Mutating a minibinder against a Ktedonobacterales response regulator

Target sequence: MIQQETCSPAQTTSPAFKLIIVVEDDADFGACLIQMIREETPYRAIHAHDAFEALRMTGHFKFDLFLLDYQLPGIDGLDLYDLLRSTEGHENVPALFITASSRLPQKELEKRKLHSLYKPFELDELTRTLRELLEPQEA

Starting binder, 78 residues: GMTFEEVKERYEGLSDKEKLPLLAEGLEYFVENKDREGYRKLQILFLRNRRDMSEEEIEEKADERVDALWEYIERQRQ

Modelled complex:
């Protein structure tokens, strides 16, 4: 249903897409992630090439999920997660970490109940995990 | 513009919950303005707040982060 924002009637559902920020310093892999999300999910995604671009974007957009590379130049993805969630309107935004390294701080991830995928991962693994994080079902 | 000393002064008066948004703002500002030393000093403050590490380990980590970020920035200009 397409609605004019100024004329929305008493229809209860807002036509809202879920918005993902993808934080990935490799431009080709970041573009690949954006394309996979666009083609394989109903979600939309914005690519931030580093942590500080991502932090700046939280002033302009309300994100529904942080898709974070753990290894980023100048700060790790876990520290970025904490900083992103400190910004207004993002306090409860879930995250999915992507990593090539078995040296993740597993205890820190477990404390925060955070999800991760190891590179390389299958497309259906990514899309399934995104759906689980963005569309939790009531039992 | 913003200096590290200004951020530190504000930081010391804040609760733990309020410190992270200030650190995020400061780190973003110093990167945007290419203030390497401001970024380094603020990373030290951030790591001290977030990590159980010795001062030597904190400084080493901050230097590592600064070097990695500035190397990345230099590559993007090419």
């Amino acid at each position: 249903m397409i609605q004019q924002e100024t004329c929305s009637p008493a229809q209860t559902t807002s036509p809202a897409f879920k918005l993902i920020i993808v934080v990935e310093d490799d431009a080709d892999f970041g573009a690949c992630l954006i394309q996979m999300i666009r083609e394989e999910t109903p979600y939309r995604a914005i690519h931030a090439h580093d942590a500080f671009e991502a932090l700046r974007m939280t002033g302009h957009f309300k994100f529904d999920l942080f898709l974070l590379d753990y290894q980023l130049p100048g700060i790790d993805g876990l520290d970025l997660y904490d900083l992103l969630r400190s910004t207004e309107g993002h306090e409860n935004v879930p995250a999915l970490f992507i990593t090539a390294s078995s040296r993740l701080p597993q205890k820190e991830l477990e404390k925060r109940k955070l999800h991760s995928l190891y590179k390389p991962f299958e497309l259906d693994e990514l899309t399934r995990t995104l759906r689980e994080l963005l569309e939790p079902q009531e039992a | 513009g913003m200096t590290f000393e200004e951020v530190k002064e504000r930081y010391e008066g804040l609760s733990d919950k309020e410190k992270l948004p200030l650190l995020a703002e400061g780190l973003e500002y110093f990167v945007e303005n290419k203030d390497r030393e401001g970024y380094r000093k603020l990373q030290i403050l951030f790591l001290r707040n977030r990590r159980d590490m010795s001062e030597e380990e904190i400084e080493e980590k901050a230097d590592e982060r600064v070097d990695a970020l500035w190397e990345y920035i230099e590559r993007q200009r090419q």

The site on the response regulator combined nonpolar helical residues (F52, L55, L83), a loop running from L72 to D76, and an acidic patch (D76, D79, D82), with R56 and S86 also within reach. The binder met it mainly with helices 2, 3 and 4. All structures and outcomes here were computed predictions, not measurements. Each trial mutated the best binder so far, called the reference, and was compared with it.

Trial 1. E28M+I73L was predicted to strengthen binding and became the reference. On helix 2, E28 had lain against target R56 without a salt bridge, whereas methionine also reached target L55. A flexible nonpolar chain plausibly suited that leucine better than a carboxylate. Position 73 had no stable contact before or after, though neighbouring binder Y72 gained a hydrogen bond to target D50, so either mutation may have contributed.

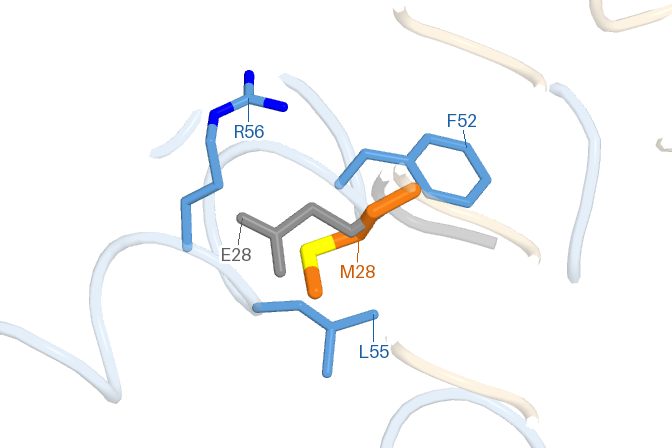
E28M beside target F52, L55 and R56, with the old side chain gray, the new one orange and target residues blue. The close-ups each come from a single predicted structure, whose polar contacts are dashed; the text follows the consensus of the predictions, so the two can differ.

Trial 2. With M28I+R50F+R65F, predicted binding was reduced. Isoleucine kept the contacts of M28 and added target F52. On helix 3, F50 gave up the salt bridge to target D82 and found no steady partner. On helix 4, F65 still packed against target G74 and I75 but could not pair with D76 and D79. Lost charge pairing or the branched shape of I28 could have been responsible.

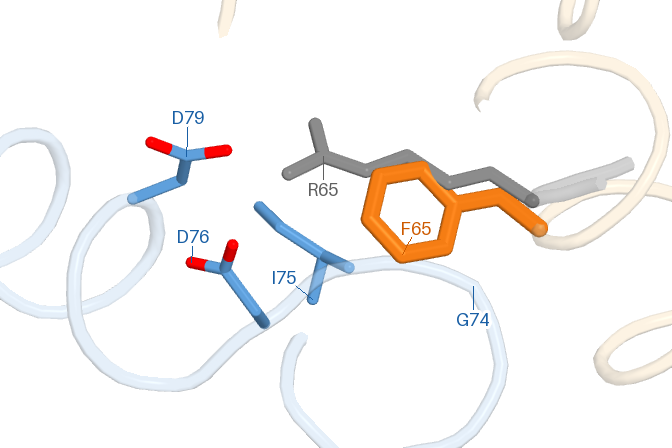
R65F with target G74, I75, D76 and D79.

Trial 3. V31T+Y39T ranked far lower. Both original residues had packed against target F52, and Y39, on helix 3, had also hydrogen-bonded to the backbone of target G74. T31 only grazed F52, and T39 made no lasting contact. Two small polar side chains probably left the aromatic ring poorly covered.

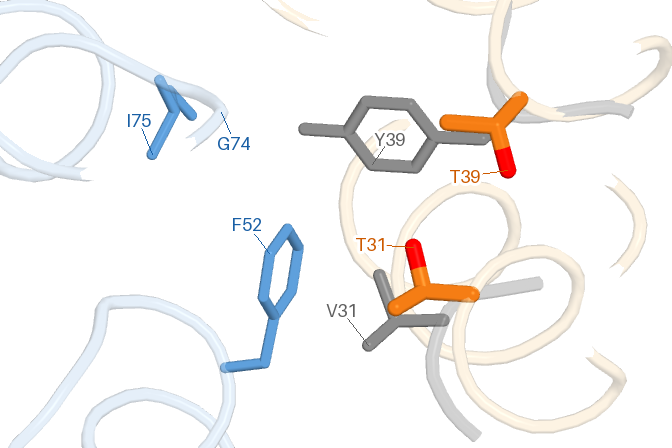
Y39T and V31T near target F52, G74 and I75.

Trial 4. Predicted binding was much weaker with L20I+P21A+R50Y+Y72K. On helix 4, Y72 had hydrogen-bonded to target D50 and the H49 backbone while packing against D50 and P73. Lysine kept only the P73 contact, forming no salt bridge despite the nearby aspartate. I20 touched target D82 and S86, A21 scarcely reached S86, and Y50 lost the pairing with D82. Losing the tyrosine's network was a plausible cause, though it was not isolated.

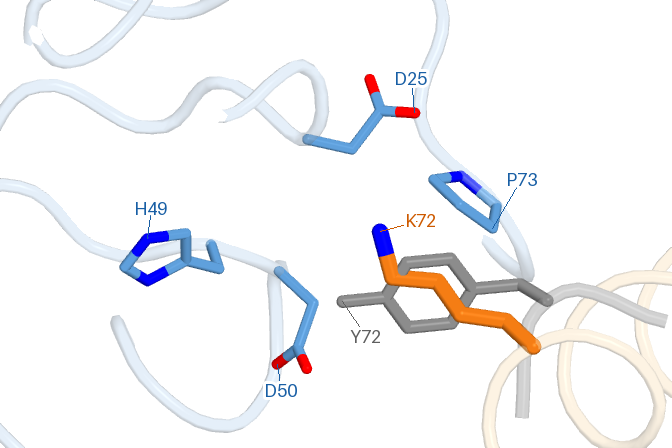
Y72K with target D25, H49, D50 and P73.

Trial 5. N49D+A68S+E74D improved predicted binding, and all three mutations were carried forward. A68, on helix 4, had only brushed target P73 and G74; serine added a hydroxyl that hydrogen-bonded to the G74 backbone. Binder positions 49 and 74 had no steady contact in either form. The new bond was the most visible explanation, although the two aspartates might have acted indirectly.

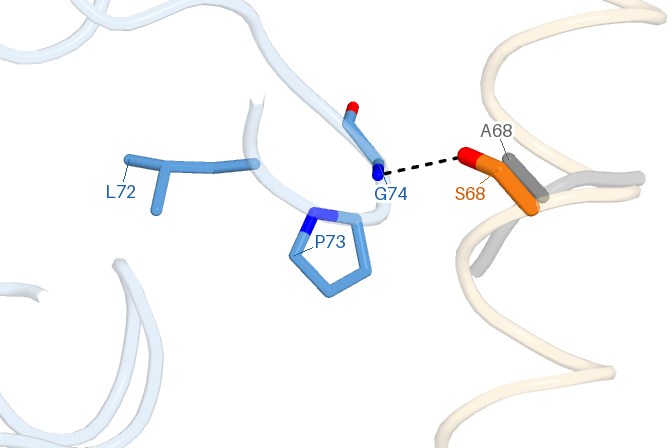
A68S beside target L72, P73 and G74.

Trial 6. P21Q+K41Q+F46H left predicted binding essentially unchanged, and the reference stayed. Q21 added a hydrogen bond to the backbone of target S86, which proline could not donate. On helix 3, H46 kept the contact with target D79 but lost the phenylalanine's packing on L83. Position 41 remained out of contact. Gains and losses may have cancelled.

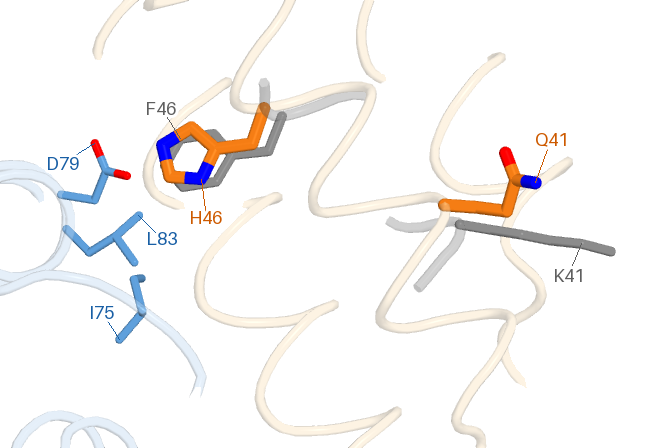
F46H and K41Q, shown with target I75, D79 and L83.

Trial 7. L20I+M28Y+Q43N+Y72H was predicted to weaken binding. I20 lost the leucine's contact with target D82, and Y28 traded packing on target L55 for a hydrogen bond to R56. N43, one methylene shorter than glutamine, no longer bonded to the target G74 backbone. H72 preserved the tyrosine's hydrogen bonds and packing, so the contacts pointed more towards the other three mutations.

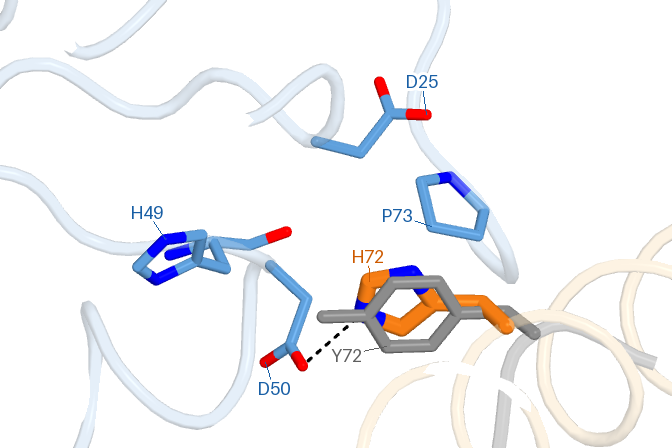
Y72H with target D25, H49, D50 and P73.

Trial 8. L20F+P21Q+V31A+R50F ranked higher and became the reference. F20 packed against target D82 and L83, Q21 again bonded to the S86 backbone, and the smaller A31 still touched target F52. F50 had no stable contact, giving up salt bridges to target D79 and D82 but also removing a positive charge near target R112. Binder K17 gained a salt bridge to target E91. A better fit along helix 2 may have driven the gain, and R50 was evidently dispensable here.

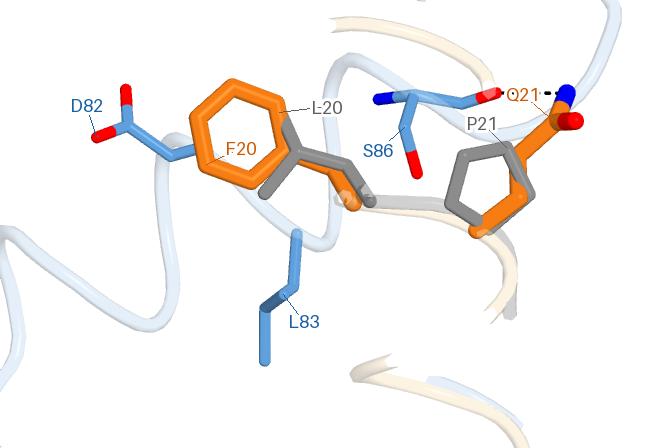
L20F and P21Q beside target D82, L83 and S86.

Trial 9. Q21K+A31S+R65T+S68D sharply reduced predicted binding. K21 and D68 lost the hydrogen bonds to the backbones of target S86 and G74, respectively, while S31 still touched target F52. T65 reached only G74, losing target I75 and both salt bridges. Binder K61 paired with target D76, but this apparently did not offset so many losses.

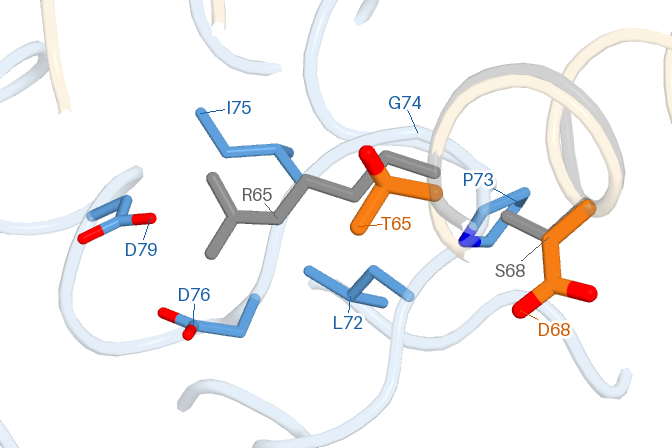
R65T and S68D along target L72 to D76, with D79.

Trial 10. K17E+Q21L+R65Q+L69A ranked far lower, and no reliable pose was obtained. The new contacts were therefore unknown. In the reference, K17 had paired with target E91, Q21 had bonded to S86, R65 had bridged D76 and D79, and L69 had packed against F52 and P73. Reversing a charge and altering three other contact residues may have disturbed too much at once.

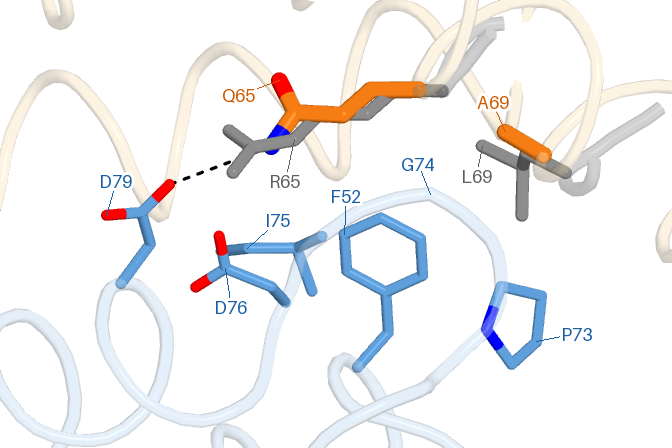
R65Q and L69A with target F52, P73, G74, I75, D76 and D79.

Trial 11. F20L+A24P+L47N+R65A was predicted to weaken binding greatly. A65 touched only target G74, although binder K61 took over the salt bridges to D76 and D79. L20 made a backbone hydrogen bond to target S86 in place of the ring's packing, and position 47 remained marginal. P24 kept the alanine's contacts with target L55 and L83, but proline can distort a helix. Either that strain or the lost packing could explain the drop.

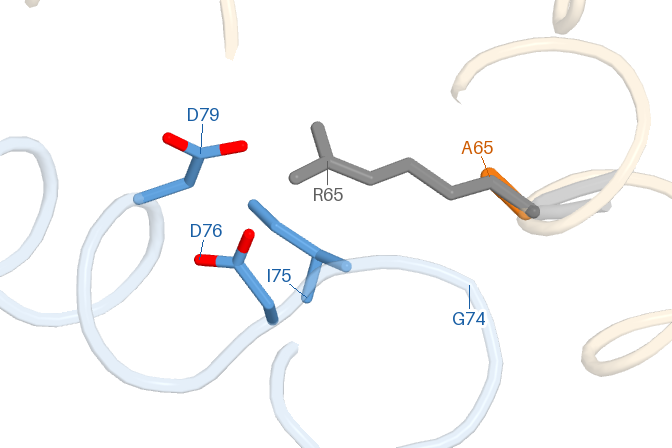
R65A with target G74, I75, D76 and D79.

Trial 12. Predicted binding was also far weaker with L23Y+Y39N+R65S. Y23 packed against target L83, which leucine had hardly reached, but binder F46 lost its contacts with L83 and D79. N39 lost the tyrosine's hold on target F52 and G74, and S65 retained only G74. Shortening both residues probably stripped much of the cover from the target loop.

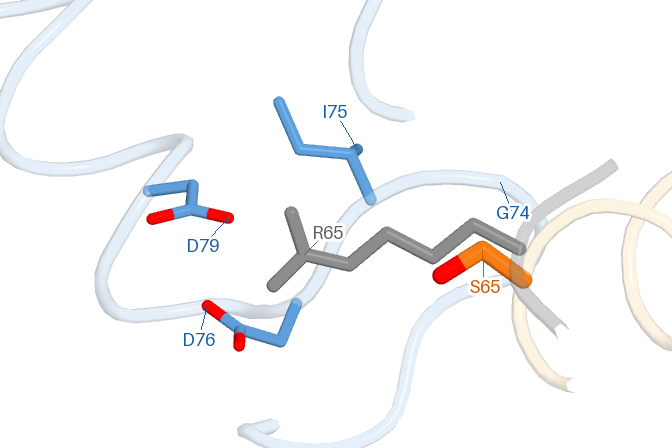
R65S with target G74, I75, D76 and D79.

Trial 13. L23M+R51M+R65T ranked much lower and yielded no dependable pose. L23 had been peripheral, but R51, in the loop after helix 3, had formed salt bridges to target D79 and D82. Replacing it together with R65 removed both arginines facing the acidic patch. That was a plausible cause, though no new contacts were available to support it.

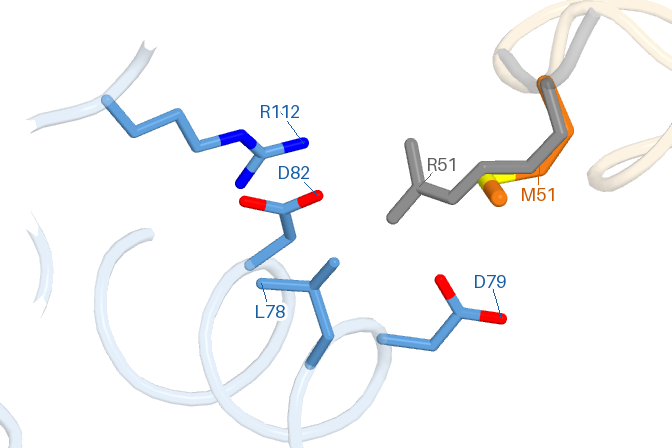
R51M, with the variant laid onto the reference pose, near target L78, D79, D82 and R112.

Trial 14. With F20L+R65F, predicted binding was about the same, and the reference was kept. L20 packed against target L83 and S86. F65 lacked the salt bridges but covered target G74, I75 and D76. This suggested that packing at position 65 could suffice without charge. It also made M28I a likelier cause of the decline in trial 2, since R50F had been tolerated too, albeit in a different background.

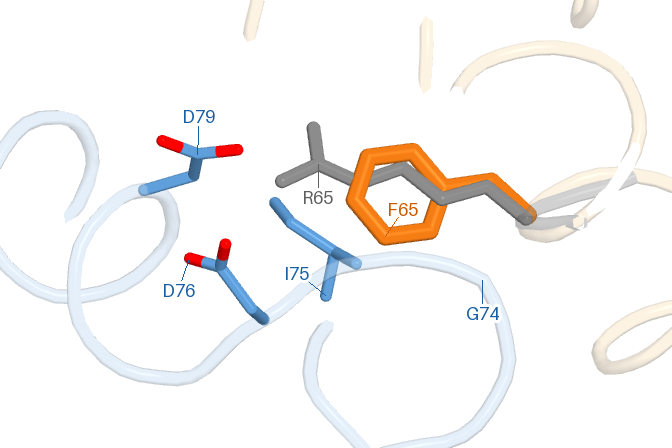
R65F with target G74, I75, D76 and D79.

Trial 15. L23I+L47V+R65E+S68D made little difference to predicted binding and was not adopted. E65 placed a negative charge near target D76 and D79, yet still packed against G74 and I75 and made a backbone-to-backbone hydrogen bond with G74. Binder R51 and K61 paired with D76, perhaps easing the repulsion. I23 gained packing on target L83, V47 stayed marginal, and D68 lost the serine's hydrogen bond. Again, reach at position 65 seemed to matter more than charge.

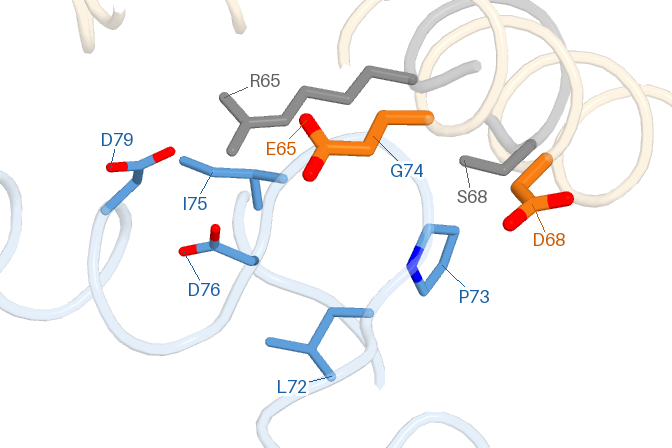
R65E and S68D along target L72 to D76, with D79.

Trial 16. Y39E+R65W greatly reduced predicted binding, and the binder adopted a different pose. E39 formed a salt bridge to target R56 and a hydrogen bond to H60, while W65 only brushed R56. Neither kept its predecessor's contacts with the target loop. Loss of the tyrosine, the bulk of tryptophan, or both may have displaced the binder.

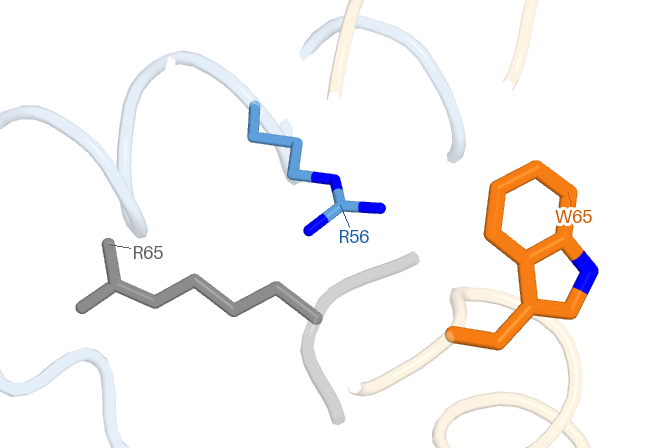
R65W and target R56, with the old binder laid onto the new pose.

The best design came from trial 8. It carried L20F+P21Q+E28M+V31A+N49D+R50F+A68S+I73L+E74D and ranked far higher than the starting binder, with a confidently predicted interface.

Final binder: GMTFEEVKERYEGLSDKEKFQLLAEGLMYFAENKDREGYRKLQILFLRDFRDMSEEEIEEKADERVDSLWEYLDRQRQ

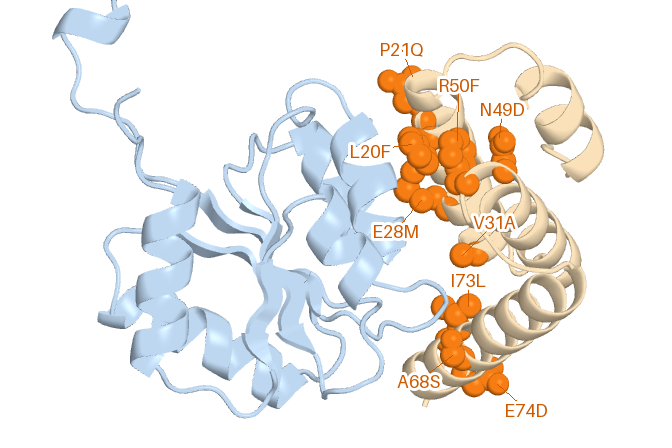
The whole final complex, with the target pale blue, the binder pale orange and side chains that differ from the start as orange spheres.

Because mutations always came in groups, the preferences of single positions remained inferences. The predictions favored nonpolar cover for target F52, L55 and L83, supplied by binder F20, A24, M28, A31, Y39, F46 and L69. They also favored hydrogen bonds to exposed target backbone: Y39, Q43 and S68 to G74, Q21 to S86, and Y72 to H49. Every variant lacking Y39 ranked far lower, and a hydrogen-bonding ring at position 72 appeared to suit target D50 and P73.

At binder position 65, the predictions favored a side chain that packed against both target G74 and I75. Arginine did so while pairing with the acidic patch, and phenylalanine and glutamate could be tolerated, whereas variants with alanine, serine, threonine, glutamine or tryptophan all ranked far lower, alongside other mutations. Binder R51 and K17 supplied further charge pairing, to target D79 and D82 and to E91, respectively. The changes to avoid, by these predictions, were replacing Y39, shortening residue 65, removing both R51 and R65, and probably placing lysine at 72 or proline within helix 2 at 24.